The target is an HTH marR-type domain-containing protein from Fictibacillus.

Target sequence: MKRESINFIVLLQTVVNIKDEITNGESLGFIQVHMLLLVKKYKNMTVTEIALKMYVKQPSVSALSDKLIKKGLIQRKYNQLDRRSVSISLSDNGMVKAEQLKRKTEDIMKRMEENISLEERIVFNQILSKIDV

Starting binder sequence: NEMKEKIKMRRNVIKLLRKQIRILKKQERIVERLLKRVTSSGNKKLAKILRKLLKAIKQVRNVFYFLITMLETMNEEEEAEE

The two are predicted to dock like this:
């Protein structure tokens, strides 16, 4: 049985649903939300670290950063000892926005969890413990 | 216990997401290789389709990394409350 296999159509629909719900009513695209919440979680991140965590190329992170700086949500900080080491952090407005987005995302995910009963969770966990070797 | 089962379920979902990411990375490499050959052959219509497919695969992968981060964060916060 190929339990790990999820057909691409199901994955695509899941991606669309999650992205749509998180970004609904926001002026930010999903990739911008992702970056903001990463920087919120780890506080200060280099372009290299962000690229690794998001699994994207560094030029894409740089372009994304330019857009978020224009919106006043992040700022760059240059390392005096190594000017090629650029750190990205949230502005004050960015912290407020990232906290709002974090709570919104958690509420969405908790609502999805509430559709699964305790008994269903126990069975799911028992089944998954057997496959995860 | 209800909370412990939620935390355990999130860990299992994280494991499933990591497995799906590995599958998506394999598909990404296959599509990238095909795109190179199609681009070399000059078939612009098929190359455009493959670029869209590659973009979609990368977007799915990005959402899965995001979900892992959020599930880990939720578990860390709830475990710290204990």
């Amino acid at each position: 049985m190929k339990r790990e296999s999820i057909n691409f159509i199901v994955l695509l629909q899941t991606v669309v649903n999650i992205k749509d719900e998180i970004t609904n009513g926001e002026s930010l695209g999903f990739i911008q939300v992702h970056m903001l919440l990463l920087v919120k979680k780890y506080k200060n991140m280099t372009v290299t670290e962000i690229a690794l965590k998001m699994y994207v190329k560094q030029p894409s992170v740089s372009a994304l950063s330019d857009k978020l700086i224009k919106k006043g949500l992040i700022q760059r900080k240059y390392n005096q000892l190594d000017r090629r080491s650029v750190s990205i952090s949230l502005s004050d407005n960015g912290m407020v926005k990232a906290e709002q987005l974090k709570r919104k995302t958690e509420d969405i995910m908790k609502r999805m969890e509430e559709n699964i009963s305790l008994e269903e969770r126990i069975v799911f966990n028992q089944i998954l413990s057997k496959i995860d070797v | 216990n209800e909370m412990k089962e939620k935390i355990k379920m999130r860990r299992n979902v994280i494991k499933l997401l990591r497995k799906q990411i590995r599958i998506l990375k394999k598909q990404e490499r296959i599509v990238e290789r095909l795109l190179k050959r199609v681009t070399s052959s000059g078939n612009k219509k098929l190359a455009k389709i493959l670029r869209k497919l590659l973009k979609a695969i990368k977007q799915v992968r990005n959402v899965f990394y995001f979900l892992i981060t959020m599930l880990e964060t939720m578990n860390e916060e709830e475990e710290a409350e204990e």

All structures and effects described here are computed predictions, not measurements, and real binding may differ.

## Variant 1: K19E and E76Y

It seems that K19E and E76Y, placed together in the starting binder, are unfavorable to predicted binding. E19 reaches target V133, where the lysine had no stable partner. However, the uncharged Y76 gives up the glutamate's salt bridge to target K41, and binder T73 loses its hydrogen bond to the same lysine. These losses are a plausible cause, though neither change is tested alone. The starting binder remains the working design.

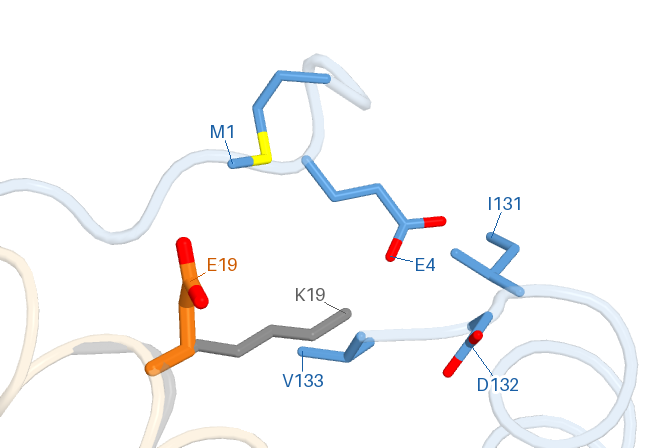
K19E near target I131, D132 and V133, with the old side chain in gray, the new one in orange and target residues in blue. Here and below, any dashes link polar atoms that lie close in one sampled model; a bond that most other predictions lack is treated as absent in the text.

## Variant 2: K6L and K19A

The variant with K6L and K19A looks like a better binder in the model. In the first helix, K6 forms a salt bridge with target E114 but also sits near the positive R121. Leucine gives up both interactions and rests against target E113. Binder A19, L16 and R22 all gain contact with target V133, the arginine through a backbone hydrogen bond, while binder E2 loses its salt bridge to R121. Reduced repulsion and a closer fit around V133 may both help. Both changes enter the working design.

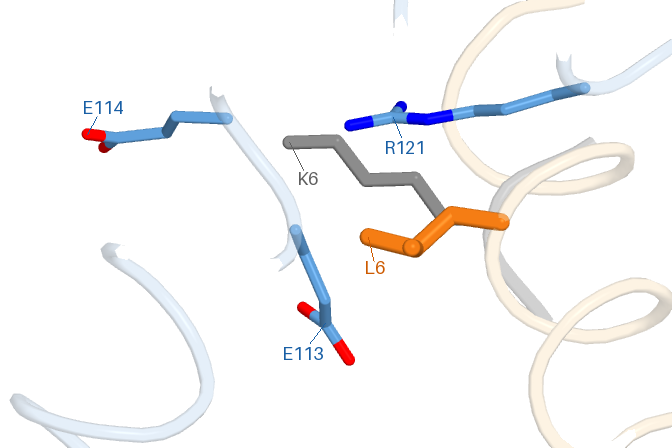
K6L with target E113, E114 and R121.

## Variant 3: K8R and F64L

What is modeled here is K8R with F64L, and the pair appears to leave binding unaffected. Arginine lies against target N125 as the lysine does. In the second helix, F64 contacts target V15, whereas the smaller leucine only grazes L11 and V15, so the aromatic ring seems dispensable. Neither change is kept.

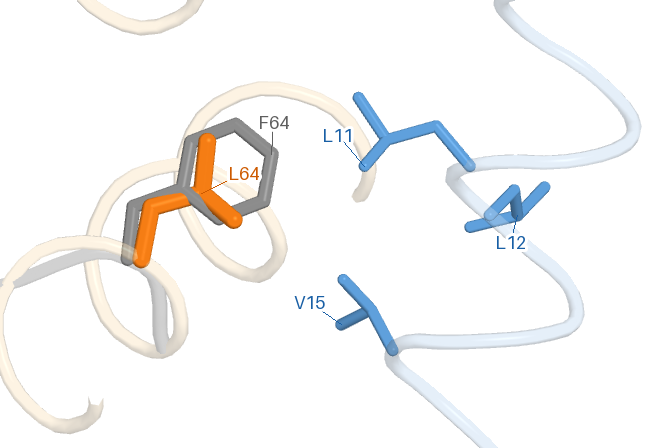
F64L with target L11, L12 and V15.

## Variant 4: V63A and E78I

After V63A and E78I, the predicted affinity is about the same. Alanine keeps the valine's contacts with target K19 and F30 but no longer reaches V15. Near the binder's C-terminus, isoleucine loses the glutamate's faint contact with target K110. Neither loss seems costly, and the working design stays as it is.

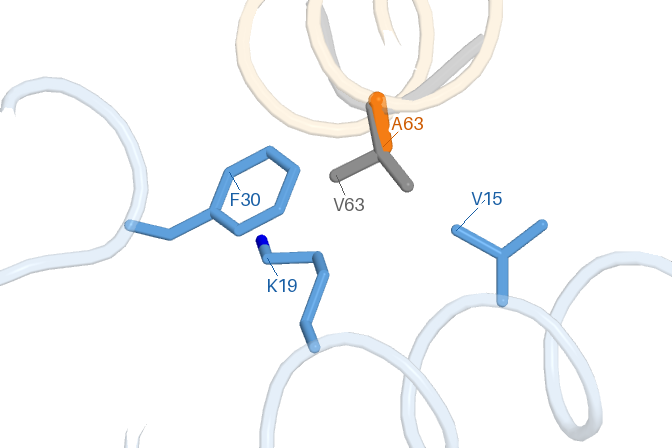
V63A with target V15, K19 and F30.

## Variant 5: R61M and T69L

With R61M and T69L, the computed outcome is positive for binding. T69 only brushes target L38 and K41, while the longer, nonpolar leucine settles against L37, L38 and K41. M61 stays against target Y55 but lacks the arginine's hydrogen bond to its backbone. Binder E28 now contacts and hydrogen-bonds to Y55.

Elsewhere, binder K58 moves near the like-charged target K57, and binder L67 loosens from target M109. Fuller hydrophobic packing at position 69 is a likely contributor, but its effect cannot be separated from that of R61M. Both changes are carried forward.

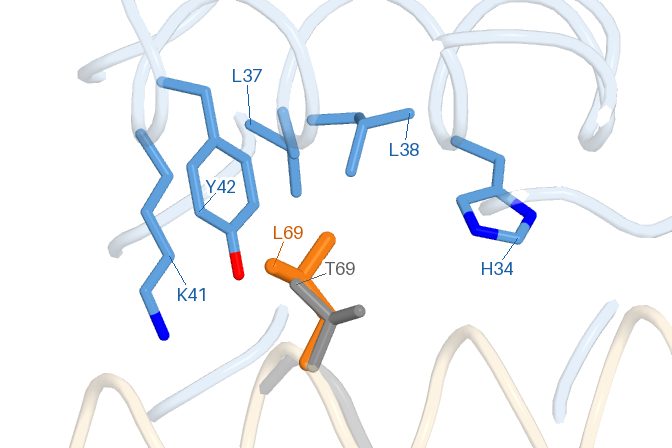
T69L with target H34, L37, L38, K41 and Y42.

## Variant 6: K8Y and L67I

Placed in the working design, K8Y and L67I seem inconsequential for predicted binding. Tyrosine meets target N125 more lightly than the lysine does. Isoleucine skims target V15, I18 and M109, where leucine skims only M109, so neither isomer fits snugly. Both changes are dropped.

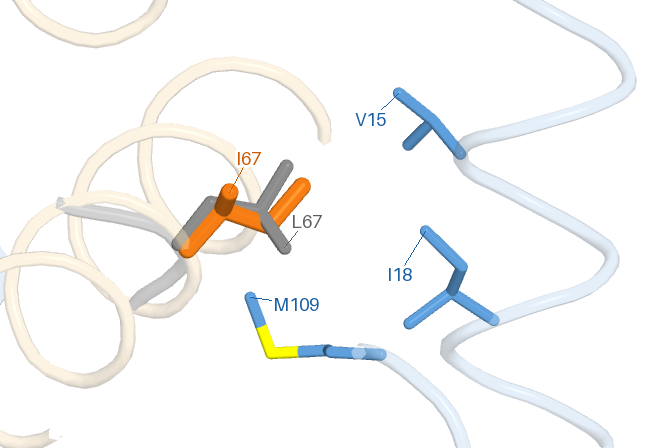
L67I with target V15, I18 and M109.

## Variant 7: M9F and K25M

The M9F and K25M variant is predicted to be neither a better nor a worse binder. Phenylalanine reproduces the methionine's contacts with target I116, R121 and F124 and the backbone hydrogen bond to N125, suggesting room for either large hydrophobic side chain. M25 has a weaker contact with target Y55 than the lysine has. The working design is unchanged.

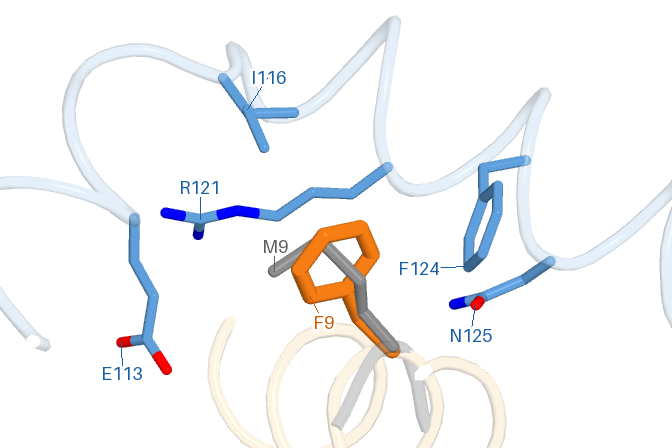
M9F with target E113, I116, R121, F124 and N125.

## Variant 8: E28Q and V60F

Modeling E28Q with V60F appears to leave binding where it was. Glutamine preserves both the contact and the hydrogen bond with target Y55, so that interaction apparently needs no charge. Phenylalanine extends the valine's contact with target V15 to L12 and V16, and the contacts do not explain why this brings no gain. Neither is adopted.

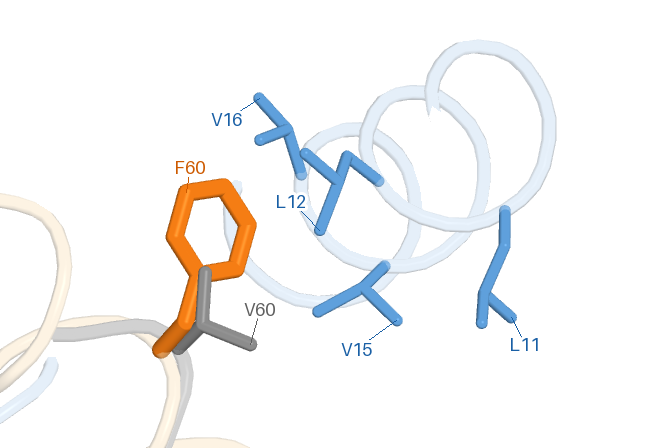
V60F with target L11, L12, V15 and V16.

## Variant 9: N62W and L67Y

After N62W and L67Y, the expected affinity for the target is lower. N62 hydrogen-bonds to target H34 and the backbone of M54. Tryptophan replaces these bonds with one to the backbone of Y55 and contacts with I31 and V56. Y67 leans on target V15 and I18 in place of the leucine's light touch on M109.

The variant also relieves the like-charge pairing of binder K58 and target K57, yet still falls behind. The lost asparagine bonds or the bulk of two new aromatics could be responsible. The working design keeps N62 and L67.

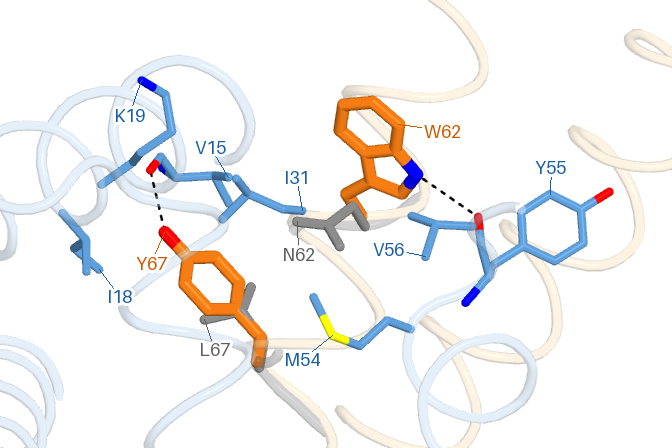
N62W and L67Y with target V15, I18, K19, I31, M54, Y55 and V56.

## Variant 10: E2K and K58Y

For E2K with K58Y, the computed result is flat. At the binder's N-terminus, lysine trades the glutamate's contact with target L118 for glancing ones with L118 and R121. Y58 removes a positive charge beside target K57 and lies against both Y55 and K57. That looks helpful, but it may be minor or offset by E2K. Neither change is retained.

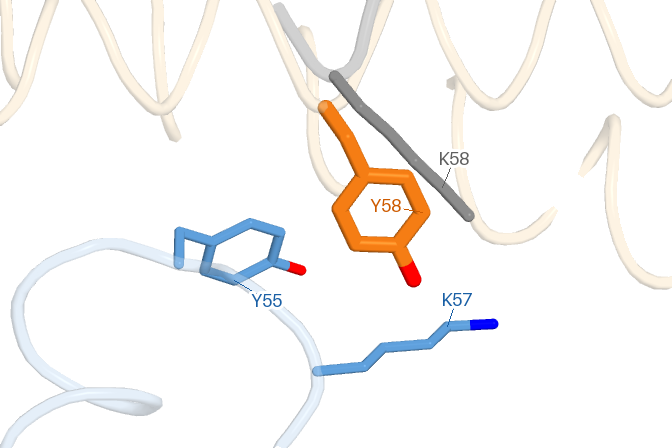
K58Y with target Y55 and K57.

## Variant 11: L6V and E76D

It seems that L6V and E76D make little difference to modeled binding. Valine contacts target R121 instead of E113 and, like leucine, brings no charge to the site. Aspartate is shorter than glutamate but still forms the salt bridge to target K41. The working design keeps L6 and E76.

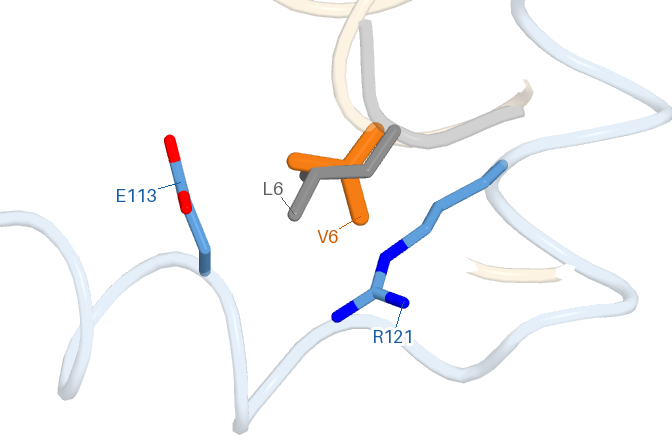
L6V with target E113 and R121.

## Variant 12: K8Q and M9F

The variant carrying K8Q and M9F looks on a par with the working design in the prediction. Glutamine takes over the lysine's contact with target N125, and F9 again matches the methionine's interactions. Binder L67 gains contact with target M109, while binder L6 loses target E113. Position 8 appears tolerant of quite different side chains, and both changes are set aside.

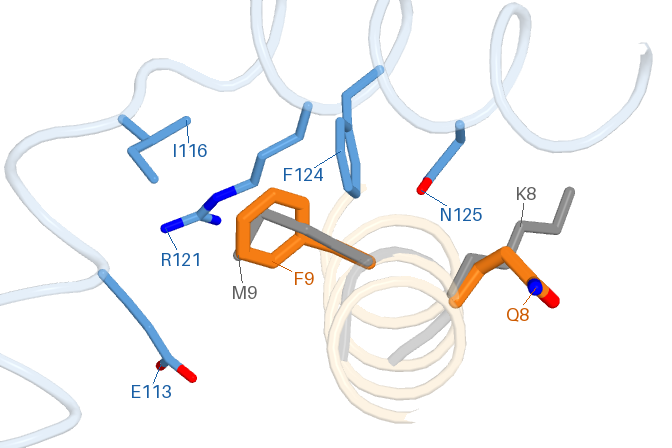
M9F and K8Q with target E113, I116, R121, F124 and N125.

## Variant 13: E28N and E78D

Here E28N and E78D are modeled, with no apparent effect on binding. Both shorten a side chain: N28 loses the hydrogen bond to target Y55 and hardly reaches it, and D78 loses the marginal contact with target K110. The bond to Y55 therefore seems to contribute little. The working design stands.

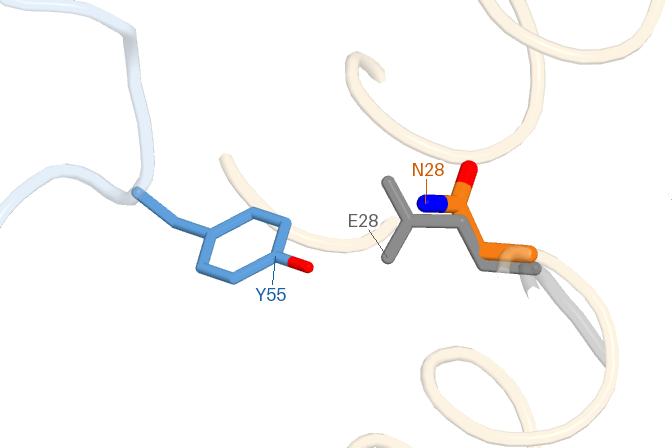
E28N with target Y55.

## Variant 14: V13I and F66M

With V13I and F66M, predicted affinity is essentially unchanged. Isoleucine meets target F124 as valine does. Methionine retains the phenylalanine's contacts with target F30, H34 and T105, but not I22 or L37. Binder L67 gains target M109, and binder E72 loses a salt bridge to target K41. A flexible hydrophobic side chain seems adequate at position 66, but neither change is taken up.

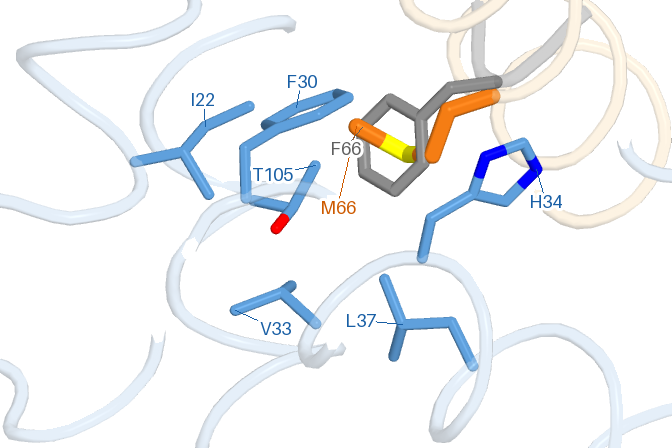
F66M with target I22, F30, V33, H34, L37 and T105.

## Variant 15: K25Y and Q59D

The computed comparison of K25Y and Q59D with the working design comes out level. Tyrosine rests against target Y55, as the lysine does. D59 forms no salt bridge with target K19 and loses even the glutamine's slight contact with it. Neither change goes forward.

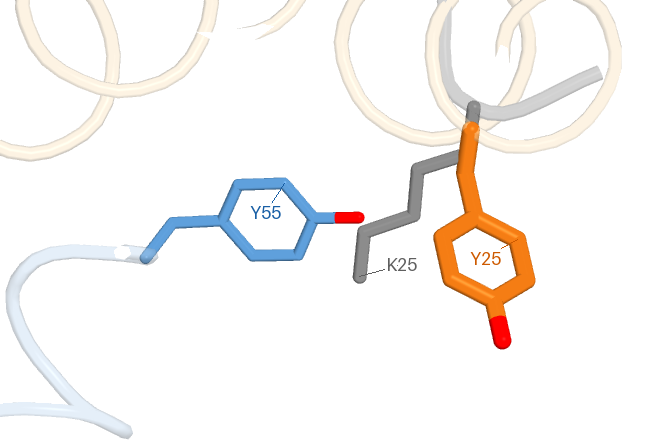
K25Y with target Y55.

## Variant 16: V13F and K58E

Introducing V13F and K58E seems to be of no consequence for predicted binding. The larger F13 contacts target L11 instead of F124. E58 reverses the charge beside target K57 but only grazes it and Y55, and binder E72 loses its salt bridge to target K41. As with K58Y, removing the like charge brings no net gain, and the working design is retained.

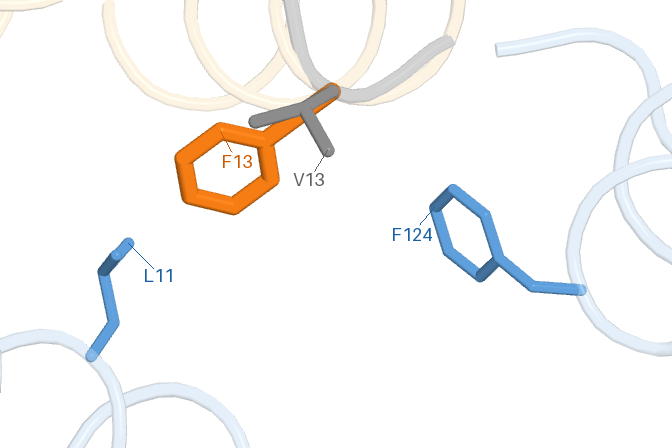
V13F with target L11 and F124.

## Variant 17: K25A and L35H

The K25A and L35H variant is expected to bind about as well as the working design. Alanine is too short to keep the lysine's contact with target Y55, and neither leucine nor histidine at position 35 engages the target consistently. Position 25 thus appears to matter little. Both changes are discarded.

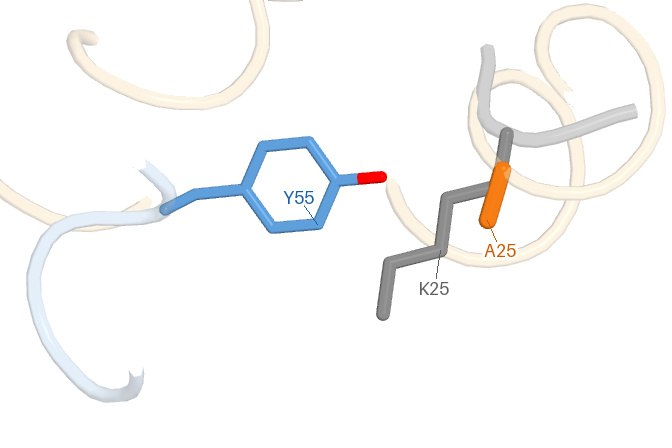
K25A with target Y55.

## Variant 18: L53Y and L67M

The model of L53Y with L67M shows binding largely unaffected. Tyrosine loses the leucine's weak contact with target F8. Methionine reaches target I18 in place of a light contact with M109, another nonpolar residue that position 67 accepts without evident benefit. The working design does not change.

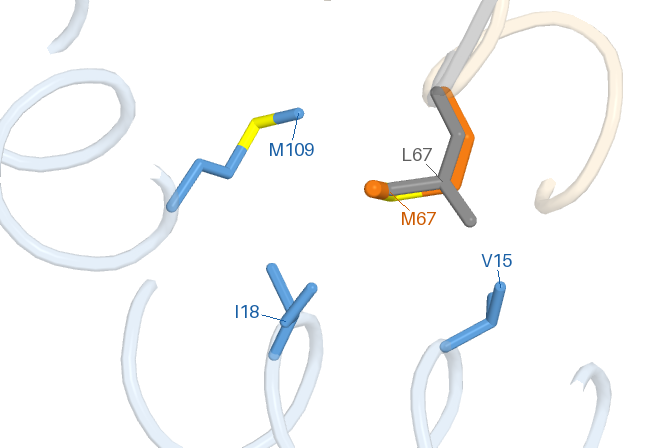
L67M with target V15, I18 and M109.

## Variant 19: V60L and E72Q

After V60L and E72Q, the modeled affinity stays much the same. L60 loses the valine's contact with target V15, and the neutral Q72 turns a salt bridge to target K41 into a passing contact. Binder E76 also pairs with K41, which may make E72 expendable. Neither change is kept.

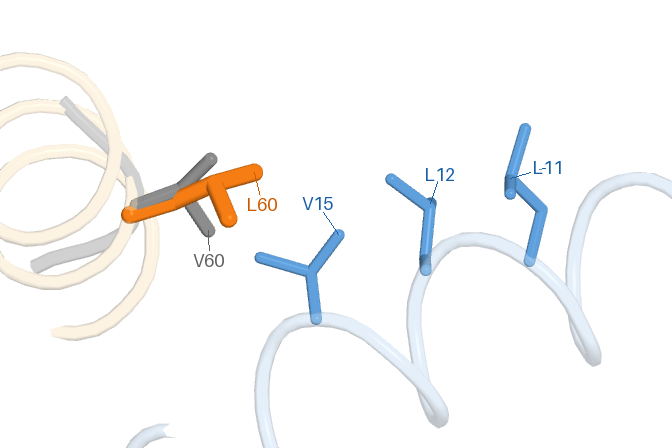
V60L with target L11, L12 and V15.

## The final design

The best design overall is variant 5, which carries K6L, K19A, R61M and T69L. It is predicted to bind better than the starting binder, and its interface is modeled with confidence.

Final binder sequence: NEMKELIKMRRNVIKLLRAQIRILKKQERIVERLLKRVTSSGNKKLAKILRKLLKAIKQVMNVFYFLILMLETMNEEEEAEE

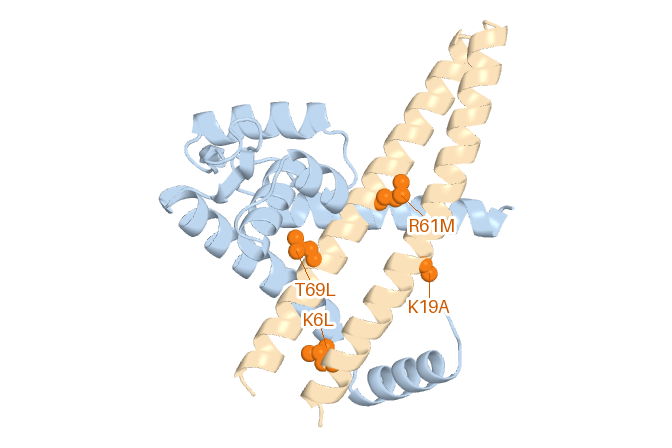
The final complex, with the target in pale blue, the binder in pale orange and the side chains that differ from the start as orange spheres.

## What the predictions favor

On the first helix, the predictions favor a nonpolar face over target I116, F124, L128 and V133, supplied by binder M9, V13, L16 and A19. Position 9 takes methionine or phenylalanine, and position 6 suits leucine or valine near target R121. Binder E5 and N12 hydrogen-bond to target N125, and binder R10 pairs with target E113, though these three are never varied.

On the second helix, they favor hydrophobic side chains at binder positions 63 and 66 against target F30, leucine at 69 against L37 and L38, and methionine at 61 against Y55. Binder M70, L71 and M74, also unvaried, cover target M109. The small polar N62 and an acidic residue at 76, facing target K41, are worth preserving.

The combinations to avoid are N62W with L67Y and K19E with E76Y, each of which adds aromatic bulk and loses polar contacts. Because every variant pairs two changes, the share of any single residue is an inference. The substitutions tried at binder positions 8, 25, 28, 58, 60 and 78 barely move predicted binding, so an extra contact alone is not enough to expect a gain.